Side-chain replacements in a minibinder designed against an archaeal PadR family regulator

The starting design was a helical minibinder of 75 residues, modelled with its first and third helices against a PadR family transcriptional regulator from Archaea.

Target sequence: MSGTRPIKFRILEILLDGKEYWNYEIVSKIQEEYGMNSAYGRDSINFDIIELASGGMLKDVEQKIDEEGIYKKEFLLHKYVITDFGRSRGSDACLRNL

Starting binder sequence: MRLLRVLRRKIRRYKREFPDTGFFDDAEESIEELMEAADNTDDPRVLGAIRGKLLGLWQKVVKAQFRAQQRRRAQ

Structure prediction before any mutation:
Amino acid sequence: MSGTRPIKFRILEILLDGKEYWNYEIVSKIQEEYGMNSAYGRDSINFDIIELASGGMLKDVEQKIDEEGIYKKEFLLHKYVITDFGRSRGSDACLRNL
Amino acid sequence: MRLLRVLRRKIRRYKREFPDTGFFDDAEESIEELMEAADNTDDPRVLGAIRGKLLGLWQKVVKAQFRAQQRRRAQ
Repeated sequence: MSGTRPIKFRILEILLDGKEYWNYEIVSKIQEEYGMNSAYGRDSINFDIIELASGGMLKDVEQKIDEEGIYKKEFLLHKYVITDFGRSRGSDACLRNL
Repeated sequence: MRLLRVLRRKIRRYKREFPDTGFFDDAEESIEELMEAADNTDDPRVLGAIRGKLLGLWQKVVKAQFRAQQRRRAQ
């Protein structure tokens, strides 16, 4: 029973375990949970990730070209980890208000 | 839109870091056009189109920086 939270808060919640995830792994999980299986939905979720990273809540720790097309062929893939700032926002906003 | 300003700052930084890469001059022109368009509208449909163009430009910019950095390391 997930997908009732705003997507950005759910992204932070997924990364609270402190592990590193590729952008496409995060996108795939959100698409499944929220039923956003279109190319538009995929791109919209990736935009939310970019917004979080630009706000300092996620850190981009590794990049590679998507040569195999796992997400979008020739796209630059990014691996993210939550920052201390993102952890504070994710713990307070997502979990305490449930 | 805050991400327009973020991308413009990235483009300006990458232009300084990789002056031999003409793409960042072109990207600077493109982001200025998007920012002007965003400043001249309140229509959600137009803003949505600008958001789509921003995402496309963002991808091109970060990929260009990644490739430029890889070329520098290979030297």

Binder L3, from helix 1, gathered with R51, L54 and L55, from helix 3, around target F47. Further along helix 3, W58 rested on target I50, and Q59, V62, K63, F66 and R67 met the target's strands. All structures and binding effects described here were computed, and none was measured. Each variant was built on and compared with the template, meaning the best design up to that point.

The first variant combined R2L, V6L and R67K. In helix 1, R2 had grazed target E51, S54 and G55, and V6 had grazed S54, while R67 formed a salt bridge with target E74. Predicted binding was weaker, and the template was unchanged. Neither L2 nor K67 held a lasting contact, and L6 remained marginal. Lysine kept the charge but not the bridge, a possible cause that could not be separated from the other replacements.

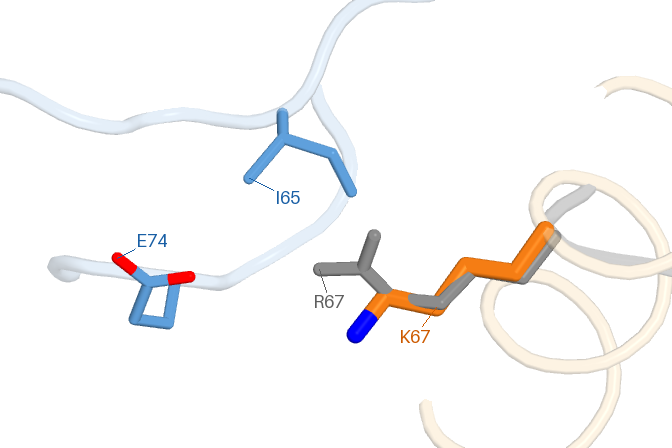
Binder replacement R67K, with the old side chain in gray, the new one in orange and target I65 and E74 in blue. Here and below, any dashes link polar atoms that lie close in one sampled model; the description keeps to bonds found in a majority of the models.

L3A, R51Y and L55F altered residues that all lay against target F47, with L3 also reaching target E51. The calculation strongly disfavored this variant, and it was dropped. It could not be placed reliably on the target, so no contacts were available to explain the loss.

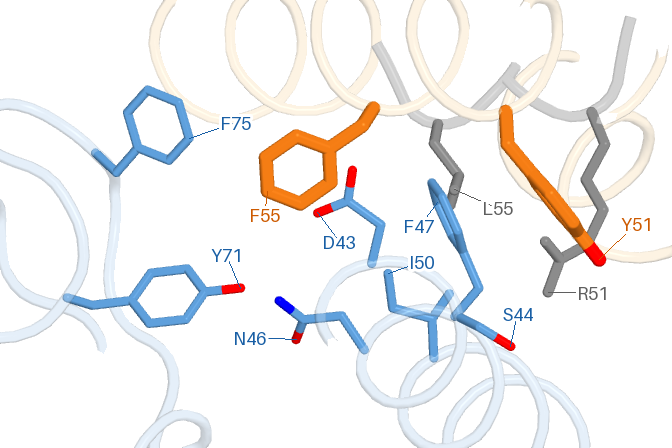
Binder L55F and R51Y, with target residues including D43, F47, I50 and F75.

R51H was tested alone, replacing an arginine that leaned on target F47. Predicted affinity was lower, so arginine stayed. Histidine still met F47, leaving no obvious explanation, although its short, rigid ring may have fitted the aromatic surface less well than arginine's flexible chain.

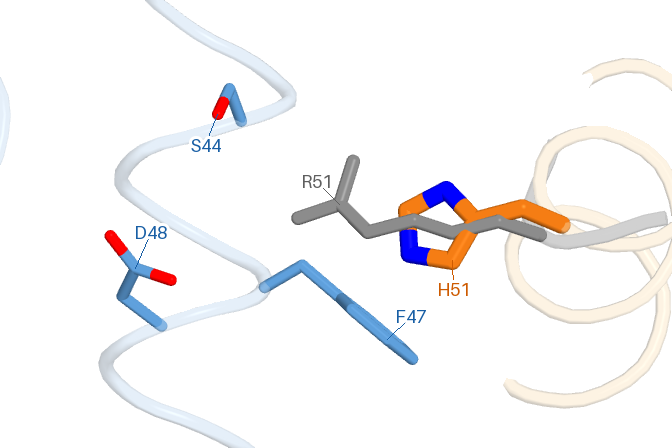
Binder R51H near target S44, F47 and D48.

In the middle of helix 3, Q59D replaced a glutamine resting on target F75. This variant was predicted to bind more tightly and became the template. Aspartate kept the F75 contact and added a hydrogen bond to the backbone of target L76, while binder V62 gained contact with target H78. The shorter side chain probably placed its carboxylate well to accept a bond from the strand's backbone amide.

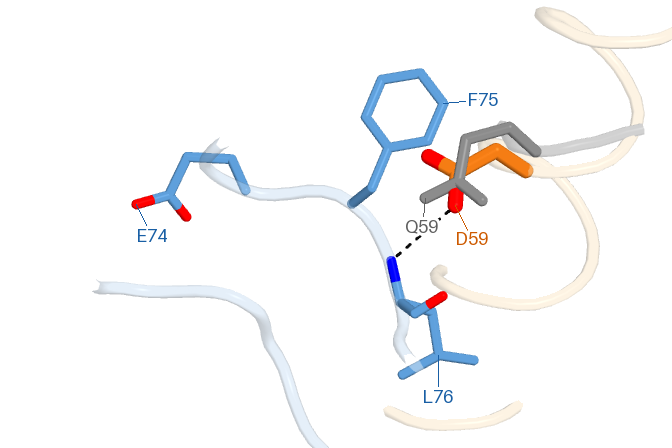
Binder Q59D beside target E74, F75 and L76.

W58T exchanged the neighbouring tryptophan, which covered target I50, for threonine. Predicted binding was much weaker, and the replacement was discarded. T58 made no persistent contact, presumably because it was too short to span the gap that the indole had filled.

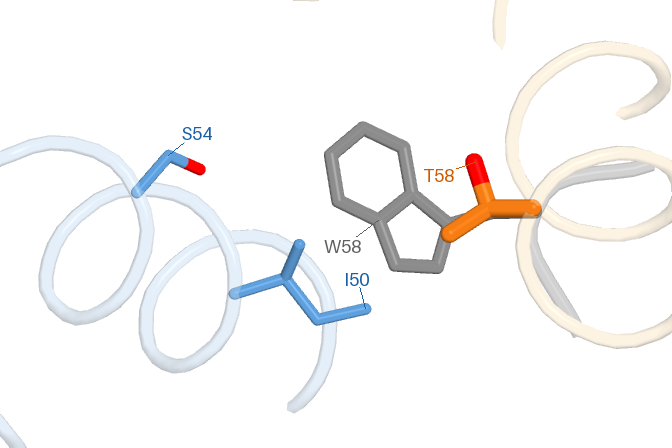
Binder W58T with target I50 and S54.

The next variant carried T21V, G48A and V62T. T21, in a loop, and G48, in helix 3, had no regular partner on the target, whereas V62 sat against target L76 and H78. The calculation favored the combination, and all three replacements were carried forward. The contacts did not explain this, since V21 and A48 stayed off the target and T62 only brushed L76 and H78. Alanine may have steadied the helix relative to glycine, but that was not tested separately.

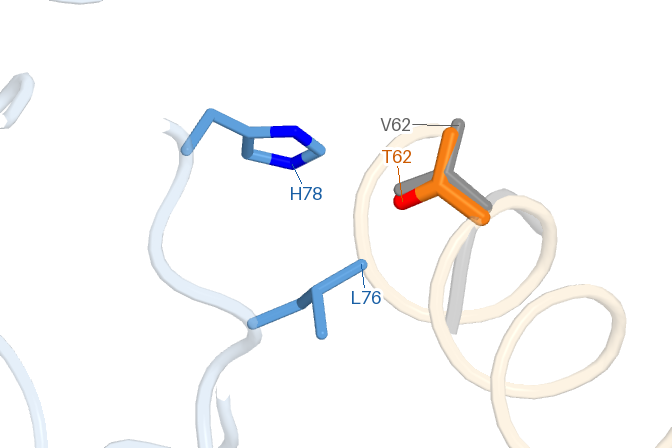
Binder V62T with target L76 and H78.

R51I put a branched hydrocarbon in place of the arginine on target F47. Predicted affinity was essentially unchanged, and the template was retained. Isoleucine took over the F47 contact, while binder L54 lost its own. Position 51 therefore seemed not to need a positive charge, and the earlier histidine result may have reflected shape or polarity.

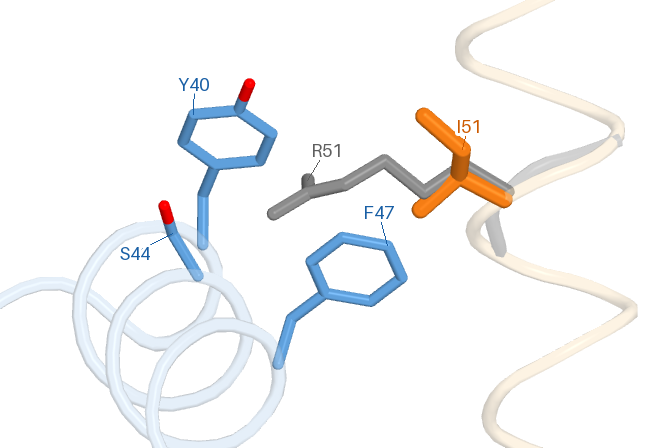
Binder R51I near target Y40, S44 and F47.

R2A, L54N and D59N were introduced together. In this template R2 formed a hydrogen bond with the backbone of target E51, L54 lay on target F47, and D59 engaged target F75 and the L76 backbone. The set was predicted to destabilize the complex greatly and was not kept. A2 lost contact and N54 scarcely reached F47, although N59 preserved the aspartate's contacts and binder W58 gained target H78. Placing a polar amide in the hydrophobic cluster was a plausible cost, as were the lost bond at position 2 and the lost charge at 59.

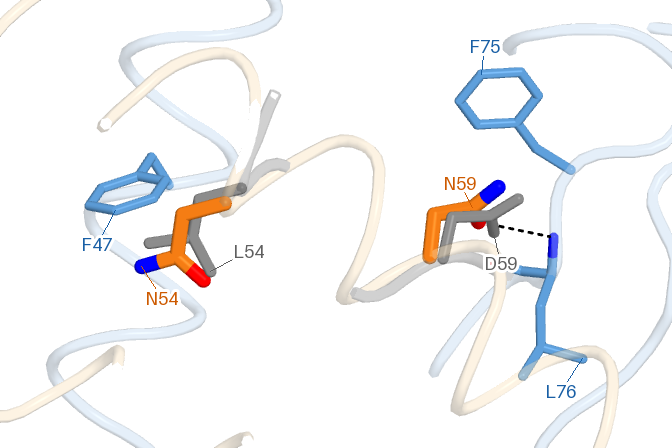
Binder D59N and L54N with target F47, F75 and L76.

Another variant joined M1Y, R2Q and W58I. The terminal M1 had lightly touched target F47, R2 had bonded to the target E51 backbone, and W58 had covered target I50. Predicted affinity was far lower, and the template stood. No dependable arrangement of the complex emerged. Removal of the tryptophan was a likely contributor, given W58T, though the other replacements may have added to it.

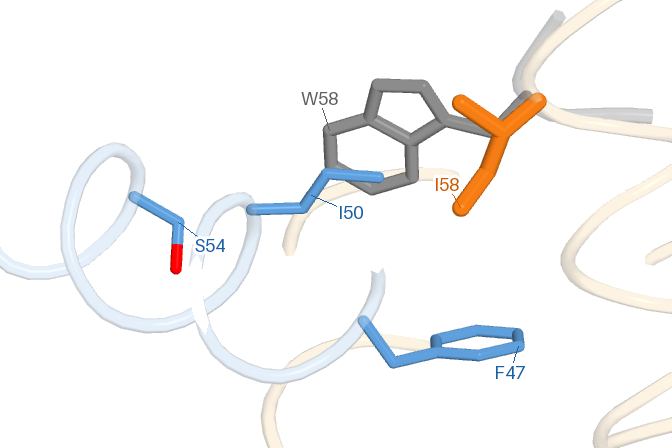
Binder W58I with target F47, I50 and S54.

V6D, F66N and R67S placed small polar residues in both contacting helices. F66 had spread across target Q63, I65 and L76, while V6 skimmed target S54 and R67 by now only skimmed target I65 and E74. This variant was heavily disfavored by the calculation and set aside. Its position on the target was uncertain, so the loss of aromatic cover on the strands could only be suspected as a cause.

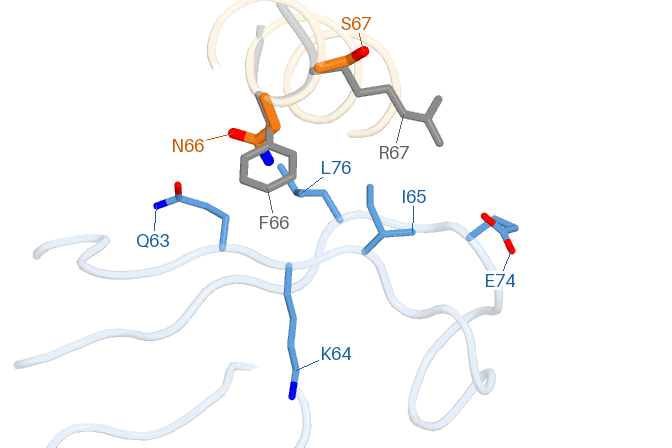
Binder F66N and R67S, superimposed on the template's pose, with target Q63, K64, I65, E74 and L76.

R51H, L55N and F66S all fell in helix 3, where R51 had contacted target F47, L55 target D43 and F47, and F66 target Q63, I65 and L76. The variant was predicted to bind far more weakly and was rejected. Again the model gave no trustworthy placement. R51H had been unfavorable alone, and stripping hydrophobic surface from both patches probably deepened the loss.

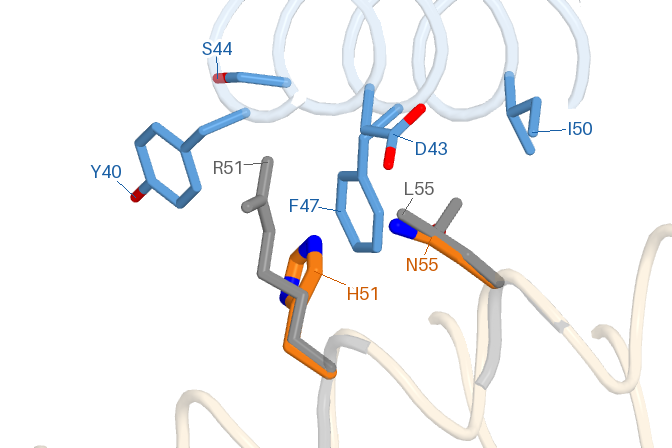
Binder L55N and R51H, superimposed on the template's pose, with target Y40, D43, S44, F47 and I50.

R51L, W58S and T62F redistributed bulk along helix 3. R51 had rested on target F47 and W58 on target I50, with T62 at the fringe of target L76 and H78. Predicted binding was far weaker, and none of the three was adopted. L51 contacted target Y40 and F47, S58 met F47, and F62 reached I50 and H78. Binder R2 gained a salt bridge to target E51, but F66 lost target I65. In this combination, an aromatic ring one turn along the helix apparently could not stand in for the tryptophan.

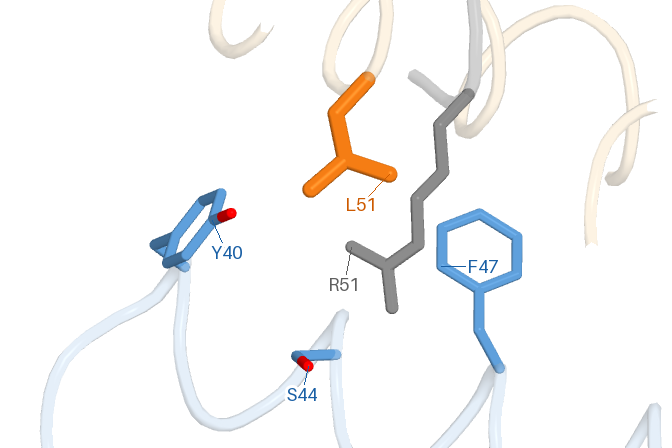
Binder R51L near target Y40, S44 and F47.

W58L, made alone, substituted leucine for the tryptophan on target I50. The calculation disfavored it by a wide margin, and tryptophan remained. Leucine still touched I50, while binder L3 lost its contact with target E51. Hydrophobicity alone thus appeared insufficient, and the broad indole may have helped set how the helices lay on the target.

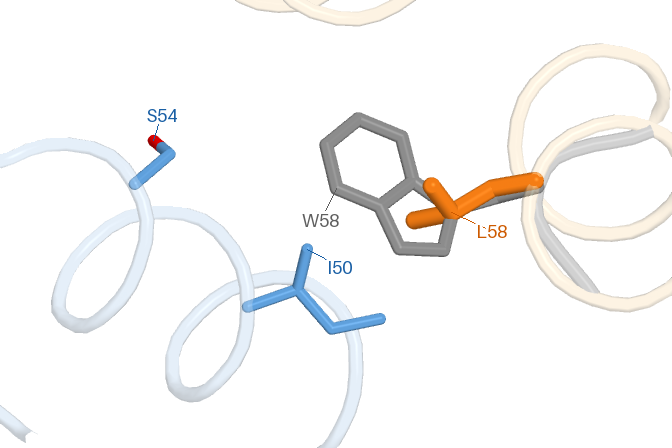
Binder W58L with target I50 and S54.

L3A, R5Y and G52M followed. L3 had nestled among target F47, I50 and E51, whereas R5 in helix 1 and G52 in helix 3 had no sustained target contact. These replacements were predicted to stabilize the complex, and the variant became the template. A3 retained F47 and formed a hydrogen bond from its own backbone to E51, M52 reached target Y40 and D43, and Y5 stayed out of the interface. Binder V6 also settled onto target S54, and T62 onto target H78. Alanine may have let helix 1 approach more closely while methionine widened the interface. Neither could be credited alone, and L3A had earlier belonged to a strongly disfavored combination.

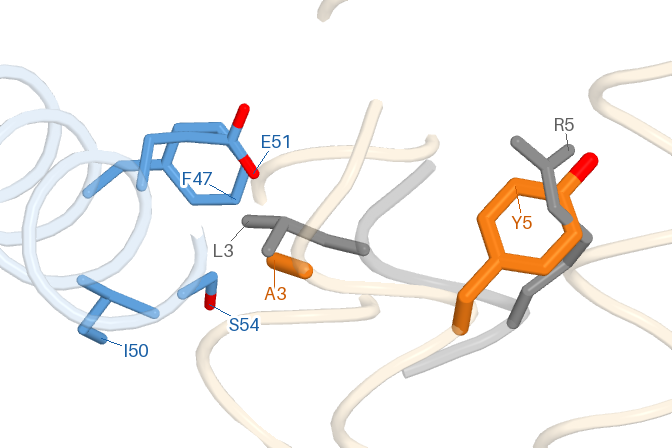
Binder L3A and R5Y with target F47, I50, E51 and S54.

R2L replaced an arginine that now lay against target S54. Predicted binding was about the same, so the template was kept. Leucine maintained that contact, and its backbone formed a hydrogen bond with target E51, suggesting that the arginine's charge mattered little here.

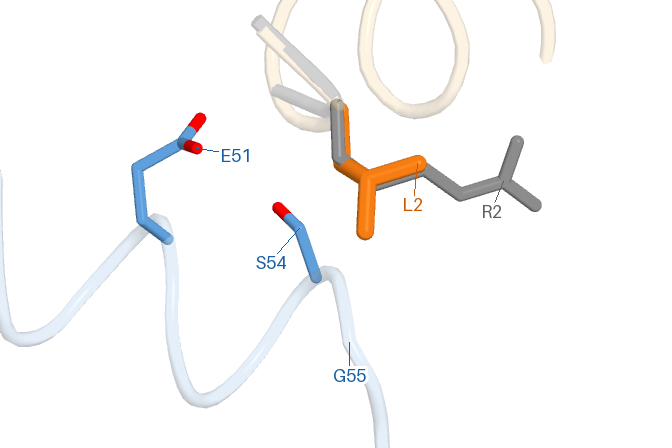
Binder R2L beside target E51, S54 and G55.

A3L was then combined with F66L and R67M. A3 had contacted target F47 and bonded to E51, F66 had covered target Q63, I65 and L76, and R67 had grazed target I65 and E74. The result was a much lower predicted affinity, and the variant was discarded. L3 touched F47 and E51 without the hydrogen bond, L66 kept only L76, and M67 brushed I65. Binder M1 also came away from F47, and R2 and V6 from target S54. The larger residue at 3 may have lifted helix 1 while the smaller one at 66 uncovered the strands.

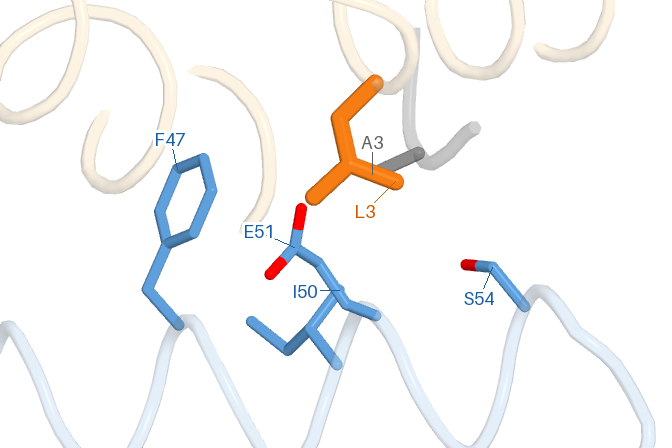
Binder A3L with target F47, I50, E51 and S54.

L55W, T62H and K63F brought rings into helix 3. L55 had contacted target D43 and F47, T62 had met target H78, and K63 had lain along target I65 while bonding to the E74 backbone. The variant was predicted to bind much more weakly and was not retained. W55 added target I50, Y71 and F75, H62 kept H78, and F63 touched target I65, E74, F75 and L76 without the hydrogen bond. Meanwhile binder R2 lost target S54, and A3 its bond to target E51. The extra bulk may have wedged the binder out of position despite broadening local contact.

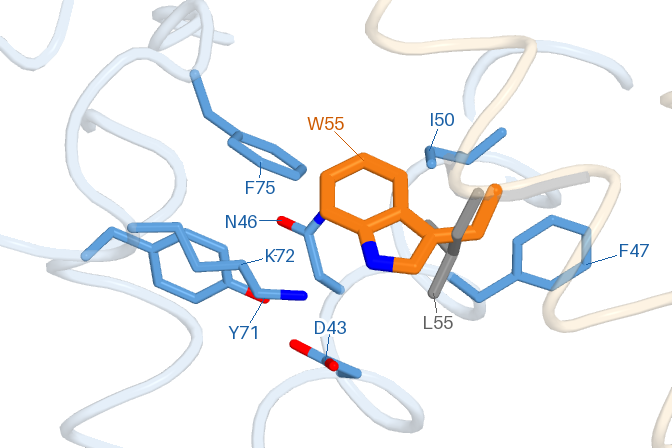
Binder L55W among target residues including D43, F47, I50, Y71 and F75.

L54V shortened a leucine that bordered target F47. The calculation showed no appreciable preference, and leucine was kept. Valine still reached F47, consistent with a site that accepted a smaller side chain of the same nonpolar character.

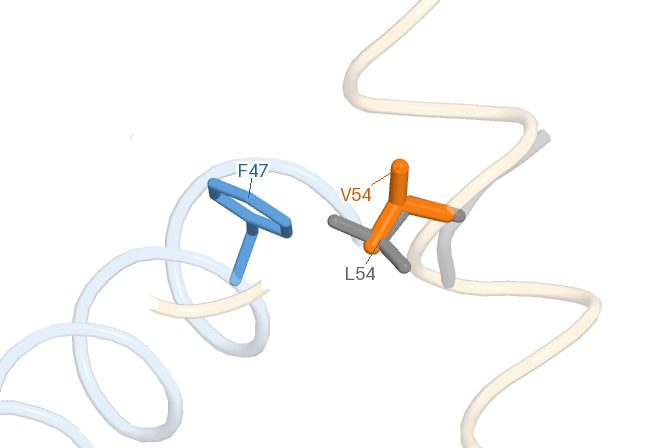
Binder L54V beside target F47.

The best design overall carried L3A, R5Y, T21V, G48A, G52M, Q59D and V62T. It was predicted to bind far more tightly than the starting design, and its interface was modelled with confidence.

Final binder sequence: MRALYVLRRKIRRYKREFPDVGFFDDAEESIEELMEAADNTDDPRVLAAIRMKLLGLWDKVTKAQFRAQQRRRAQ

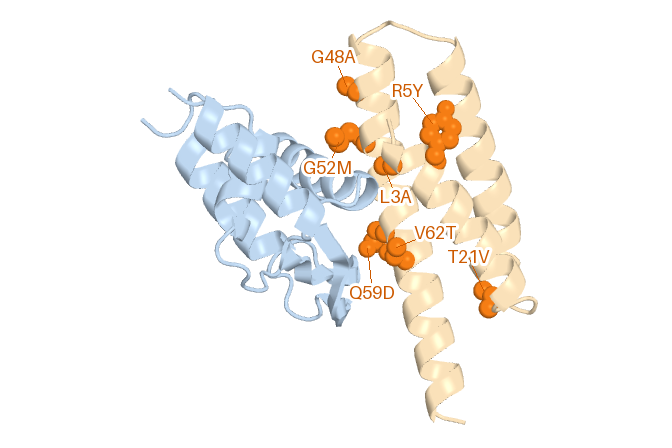
The final complex, with the target in pale blue, the binder in pale orange and the side chains that differ from the start as orange spheres.

Taken together, the predictions favored a binder that covered both the target's helical surface at F47 and I50 and its adjoining strands. The clearest preferences were tryptophan at binder position 58, over target I50, and aspartate at 59, bonded to the target L76 backbone. Around target F47, aliphatic surface from binder positions 51, 54 and 55 appeared suitable, with arginine or isoleucine accepted at 51 and leucine or valine at 54. Evidence from combined replacements was less direct, but supported alanine at 3 beside target E51, methionine at 52 against target Y40 and D43, and, along the strands, a compact residue at 62, lysine at 63 and phenylalanine at 66. The calculation disfavored smaller residues at 58 and histidine at 51, along with combinations that made 54, 55 or 66 polar or crowded 55, 62 and 63 with rings.